Substitutions in a minibinder against L-rhamnose mutarotase

The target was L-rhamnose mutarotase from Clostridia.

Target sequence: MEKYTWRAVIKEGMKEEYIRRHDAIWPEMVEVLKEAGVCNYTIWCDGNDLFGYYECEKGLVHALKVQAESEVVARWDISMEPIMTMFQEKPEQVFFLE

Starting binder sequence: GNGNEKRKVRLYVFRIIKEKGVKPLSVPRMLSDEEKDELMEKLKRELKGVIRLTPMSTDVELTEEEVEELEEEAEELYEEYLAEQ

All structures and binding effects described here were predicted by computation, and none was measured at the bench.

The first mutant carried P55->R in the binder's third strand, where the proline had made no lasting contact with the target. Here the substitution sharply lowered predicted binding, and the mutant could not be placed reliably. Proline restricts the backbone, so it may have held a local shape that a flexible, charged arginine could not. The starting binder remained the working design.

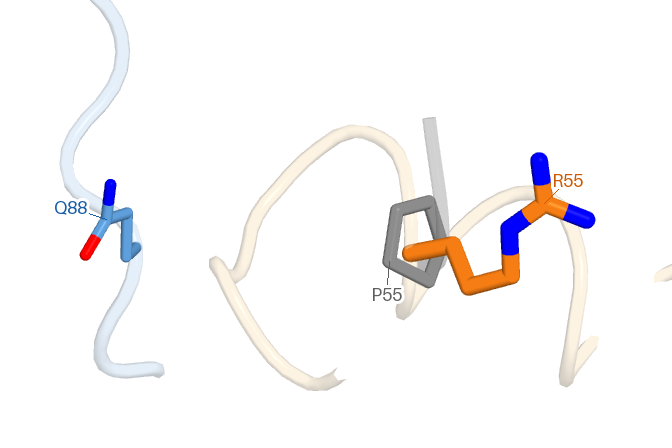
P55->R near target Q88, with the old side chain in gray, the new one in orange and target residues in blue. Each close-up shows one of several predicted models, with close polar atoms joined by dashes; the discussion ignores those that don't recur across predictions.

The next mutant combined P55->L with L70->K and E73->V in the binder's second helix. L70 had rested against target V61, and E73 had formed a salt bridge with target K65. Predicted binding with this set worsened greatly, leaving the bound position uncertain. Putting a charge beside a valine, removing the lysine's acidic partner or losing the proline could each have contributed.

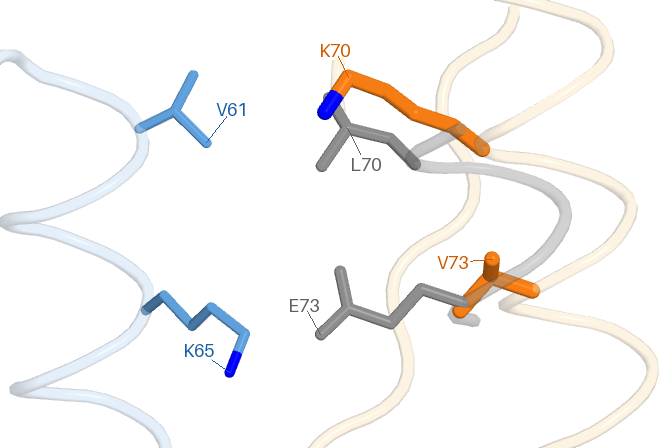
L70->K and E73->V with target V61 and K65.

L11->Q and R15->Q in the first strand came together with M56->R in the third. Of the old residues, only R15 had steadily engaged the target, lying against its A74 and pairing with its D77. Swapping these in left a much weaker predicted binder with no dependable placement. Glutamine cannot form the arginine's salt bridge, a plausible cause, though the substitutions were not separated.

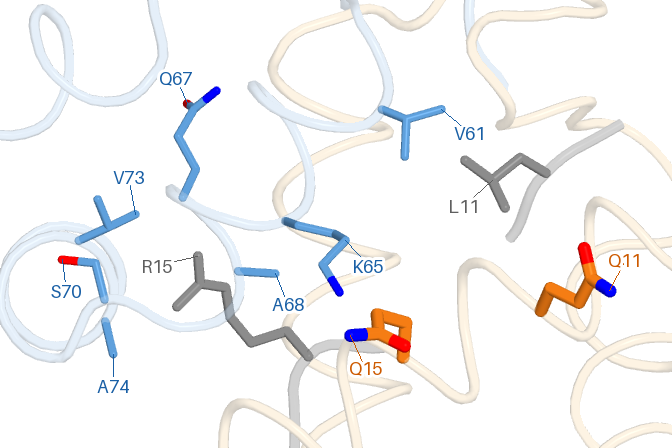
R15->Q and L11->Q laid onto the earlier pose, with target V61, K65, Q67, A68, S70, V73 and A74.

I17->M replaced a first-strand isoleucine that had leaned on target I78. This mutant roughly matched the working design in predicted binding and was not kept. Methionine reached the same I78, suggesting that either a branched or an unbranched hydrophobic side chain could serve there.

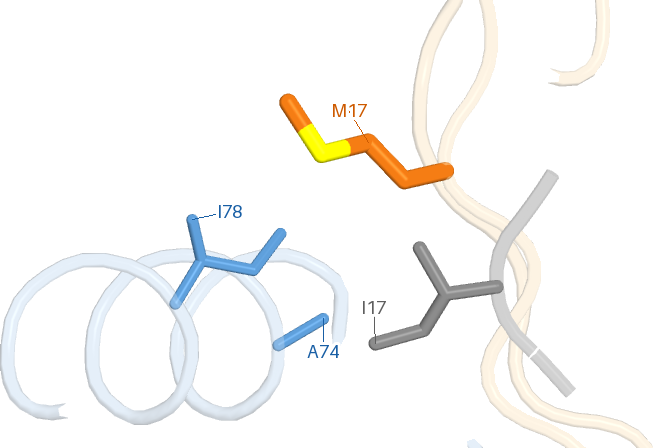
I17->M with target A74 and I78.

P55->L was next paired with L70->I, changing the strand proline and the helix leucine that touched target V61. Here the pair lowered predicted binding, and the complex was poorly defined. Isoleucine keeps the hydrophobic character but branches closer to the backbone, which may have fitted less well. However, P55->R alone had been costly, so losing the proline could also explain the drop.

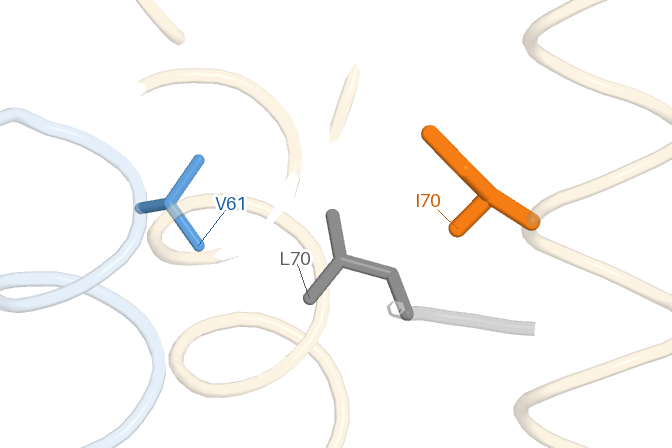
L70->I laid onto the earlier pose, with target V61.

L77->T changed a second-helix leucine that had only grazed target E69. Predicted binding with this substitution held about level, and the working design stayed unchanged. The threonine made no persistent target contact, so the leucine's glancing touch had probably been worth little.

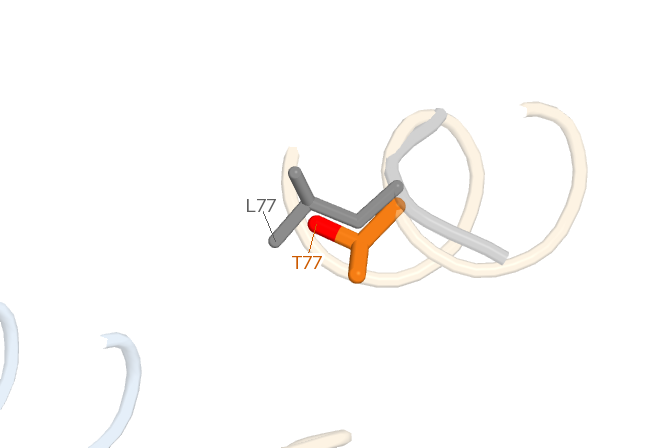
L77->T, with the old binder laid onto the new pose and no target residue close enough to draw.

Another mutant carried R52->N in the third strand, plus L70->S and E73->Y. Binder R52 and E73 had formed salt bridges with target E81 and K65, respectively, while L70 had covered target V61. Swapping in this set gave a far weaker predicted binder whose position was unresolved. The neutral replacements could not keep the charge pairs, and serine offers little hydrophobic surface, so the losses may have added up.

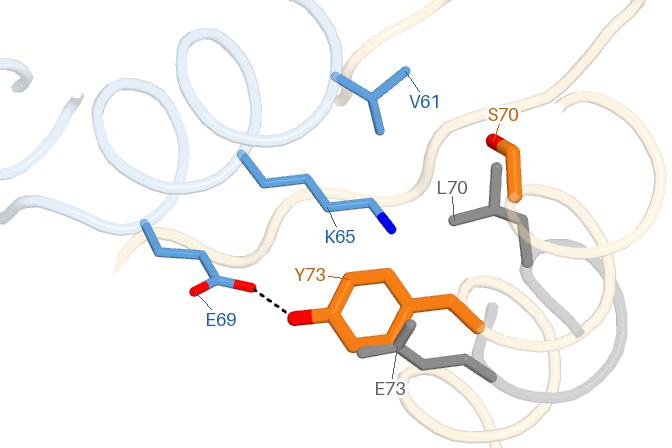
E73->Y and L70->S with target V61, K65 and E69.

P24->A in the second strand, L31->T in a loop and T58->V in the third strand were tried together. P24 had sat against target E69 and T58 against target K90, while L31 had no regular partner. This mutant far outperformed the working design in predicted binding and replaced it, carrying all three substitutions forward.

A24 touched target A68 as well as E69, and V58 nestled against target Y4, L60 and L64. T31 stayed out of contact. Binder R15 gained a hydrogen bond to the backbone of target A68, and binder V22 and M56 met target E69 and A68, respectively. Binder I17, K23 and L70 lost their contacts with target I78, E71 and V61, respectively. Trading threonine's hydroxyl for a methyl probably suited the hydrophobic patch, and alanine may have eased the approach to the target helix, but this mutant could not apportion the credit.

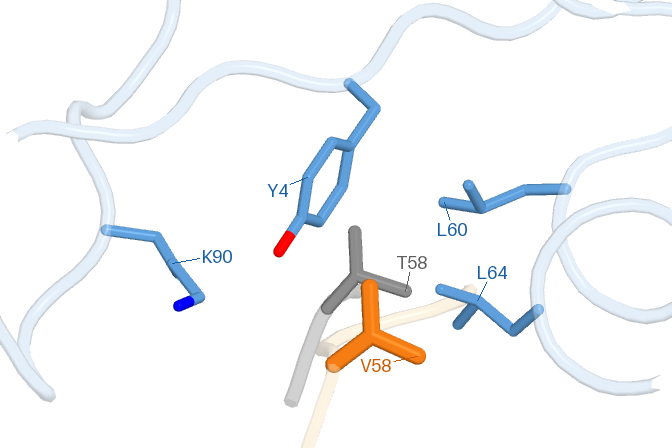
T58->V with target Y4, L60, L64 and K90.

G21->A added a methyl group to a second-strand glycine that had brushed target E71. Here the substitution greatly lowered predicted binding. A21 had no steady partner, and binder L11 lost a contact with target V61. Binder P55 newly met target D77 and M86 and formed a backbone hydrogen bond with target K90, evidently without compensating. Glycine may have allowed a backbone shape that alanine disfavors.

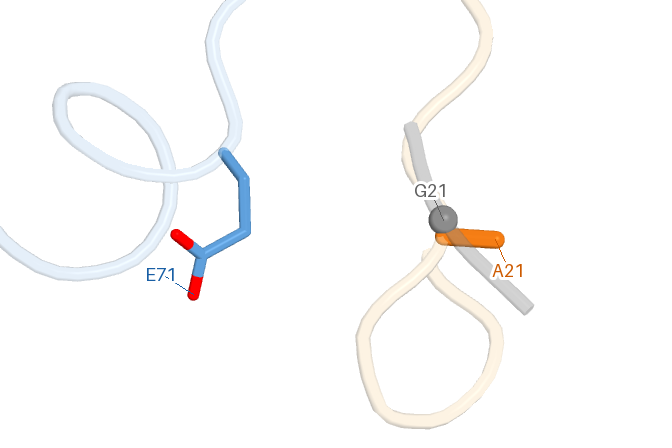
G21->A with target E71.

K23->I altered a second-strand lysine that by then only skimmed target A68. Predicted binding with the isoleucine worsened. I23 found no lasting partner, and binder L11, R15 and M56 came away from target V61, A74 and A68, respectively. Binder I17 gained target A74, M56 gained target K90, and the G21 backbone hydrogen-bonded to target E71. The lysine's charge may have helped near the target's acidic E69 and E71, although direct contacts did not establish this.

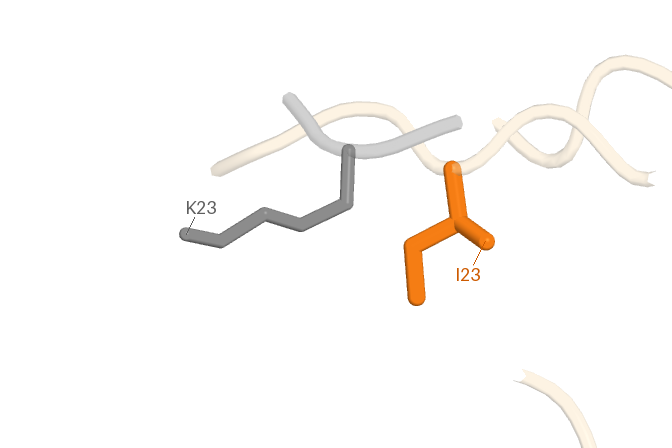
K23->I, with no target residue close enough to draw.

E61->Y replaced a third-strand glutamate that had no sustained target contact. Swapping in tyrosine left a much stronger predicted binder, which became the working design. Y61 also stayed clear of the target, and binder M56 shifted from target A68 to K90. The contacts did not explain so large a gain. Tyrosine generally favors strands more than glutamate does and may have steadied this one.

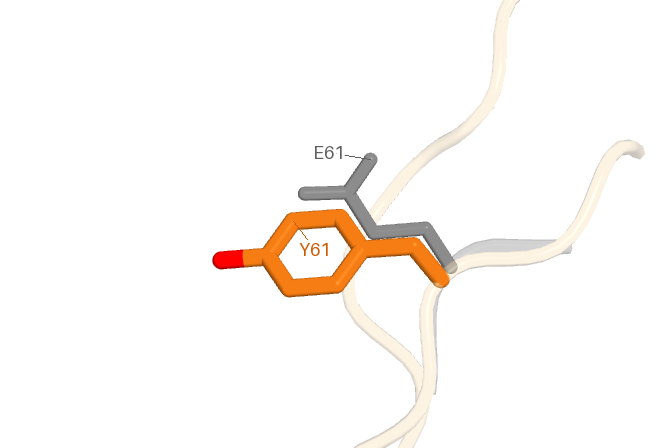
E61->Y, with no target residue close enough to draw.

R15->E was combined with D59->L in the third strand. R15 now hydrogen-bonded to the backbone of target Q67 and A68, lay along target A68, V73 and A74, and paired with target D77. D59 had only lightly touched target L60. This mutant fell far below the working design in predicted binding and had no trustworthy placement. Glutamate cannot donate those hydrogen bonds and would likely repel D77, though D59->L may have shared the cost.

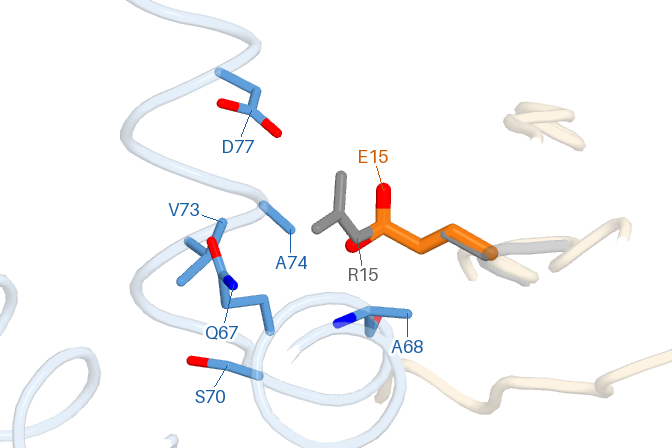
R15->E laid onto the earlier pose, with target Q67, A68, S70, V73, A74 and D77.

R7->H in the first strand and E80->K in the second helix changed residues without stable target contacts. Here the pair raised predicted binding, and both substitutions entered the working design. Neither new residue engaged the target, so contacts offered no explanation. An effect on the binder's fold or charge distribution was possible.

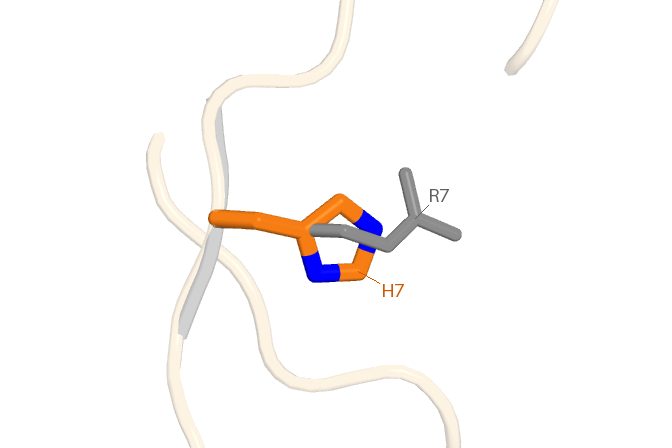
R7->H, with no target residue close enough to draw.

V58->T restored the original threonine in place of the valine lying against target Y4 and L64. Predicted binding with this reversal worsened. T58 kept Y4 but lost L64, while binder R15 and M56 lost target V73 and K90, respectively. New backbone hydrogen bonds from binder G21 and T54 to target E71 and Q88, and a contact between binder P55 and target M86, did not make up the difference. Since the two side chains are similar in shape, this isolated substitution pointed to a preference for a nonpolar group.

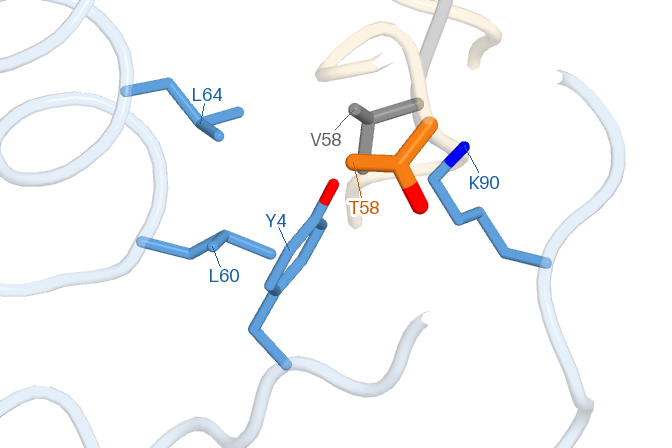
V58->T with target Y4, L60, L64 and K90.

V13->T, S26->M and M56->Q changed the first, second and third strands, respectively. V13 had grazed target L64 and A68, S26 had grazed target K65, and M56 had rested on target K90. Swapping these in left an about equally good predicted binder, which was not adopted. M26 stretched across target V61, L64 and K65, Q56 retained K90, and T13 just reached A68. Binder V60 lost target V61, so the methionine's added coverage may have been offset.

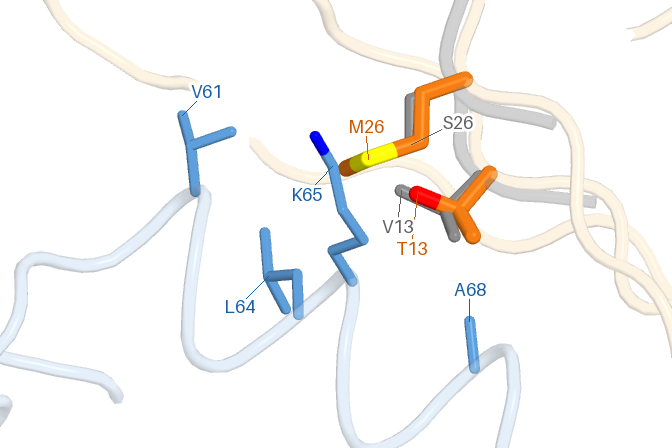
S26->M and V13->T with target V61, L64, K65 and A68.

K8->L in the first strand was paired with L62->A in the third. K8 had made marginal contact with target E92, and L62 with target V61. This mutant badly underperformed the working design in predicted binding, with no well-defined complex. Such faint contacts hardly accounted for the drop. The lysine may have supplied longer-range attraction, or the leucine may have supported the binder's fold.

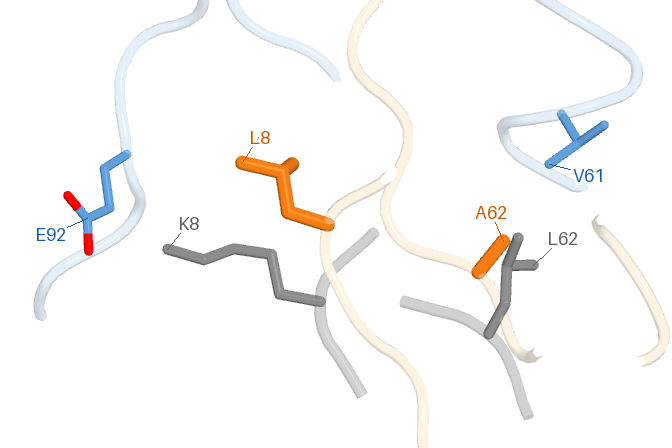
K8->L and L62->A with target V61 and E92.

S26->M and V58->T returned alongside S57->I in the third strand. S26 had skimmed target K65, S57 had skimmed target Q88 and K90, and V58 had contacted target Y4 and L64. Here the set kept predicted binding about steady and was not carried forward.

M26 again covered target V61, L64 and K65, and T58 touched target Y4 and K90. I57 lay against target Q88 and E89 and formed backbone-to-backbone hydrogen bonds with Q88 and K90. Binder I17 and P55 gained target A74 and Q88, respectively. Binder R15 settled against target D77 but lost V73 and its hydrogen bonds to the target backbone. Because V58->T alone had been unfavorable, M26, I57 or both probably compensated.

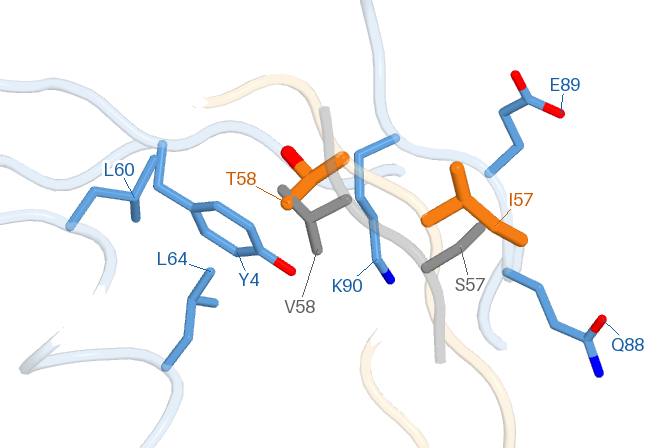
V58->T and S57->I with target Y4, L60, L64, Q88, E89 and K90.

R15->A, K23->L and E73->W were made together. R15 had engaged the target from Q67 to D77, K23 had brushed target A68, and E73 had paired with target K65. Predicted binding with these substitutions worsened severely, and the placement became unreliable. Alanine lacks arginine's reach and charge, and tryptophan cannot form a salt bridge, so the loss of polar anchors was a likely cause.

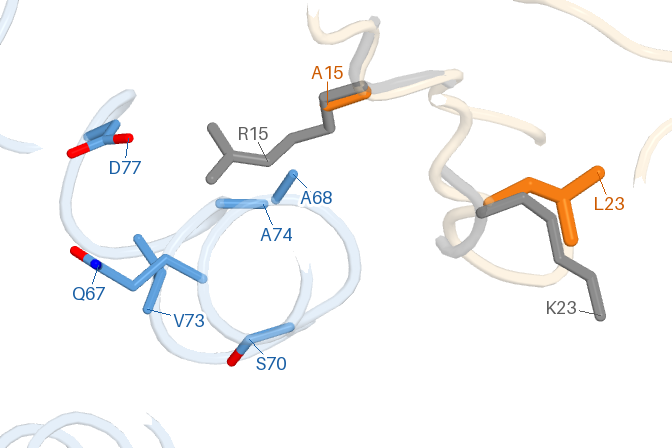
R15->A and K23->L laid onto the earlier pose, with target Q67, A68, S70, V73, A74 and D77.

The best design overall carried R7->H, P24->A, L31->T, T58->V, E61->Y and E80->K. It was predicted to bind far better than the starting binder, with a confidently modelled interface.

Final binder sequence: GNGNEKHKVRLYVFRIIKEKGVKALSVPRMTSDEEKDELMEKLKRELKGVIRLTPMSVDVYLTEEEVEELEEEAEELYEKYLAEQ

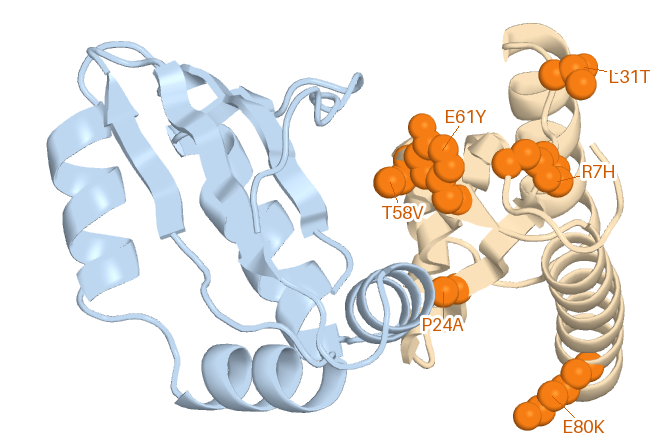
The whole final complex, with the target in pale blue, the binder in pale orange and side chains that differ from the start as orange spheres.

Taken together, the predictions favored hydrophobic coverage of the target's Y4, L60, V61 and L64, supplied by binder L11, V58 and V60. Valine at binder position 58 had the clearest support, faring better than threonine in a direct comparison. Compact nonpolar residues, binder V22 and A24, lay along target A68, E69 and E71, and methionine or glutamine at binder position 56 could meet target K90.

Around this patch, the predictions favored complementary charges. Binder R15 paired with target D77 while hydrogen-bonding to the backbone of target Q67 and A68. Binder R52 paired with target E81 and rested on I78, binder R10 paired with target E89, and binder E73 with target K65. Every mutant that replaced R15, R52 or E73 had much weaker predicted binding, though each carried other substitutions too, and R10 was never varied.

The predictions argued against removing those charges, enlarging binder G21, making binder K23 hydrophobic or replacing binder P55, which was tested only in the starting design. They also favored tyrosine at binder position 61 and the H7 and K80 pair, none of which steadily touched the target. Extra contacts alone did not ensure stronger predicted binding.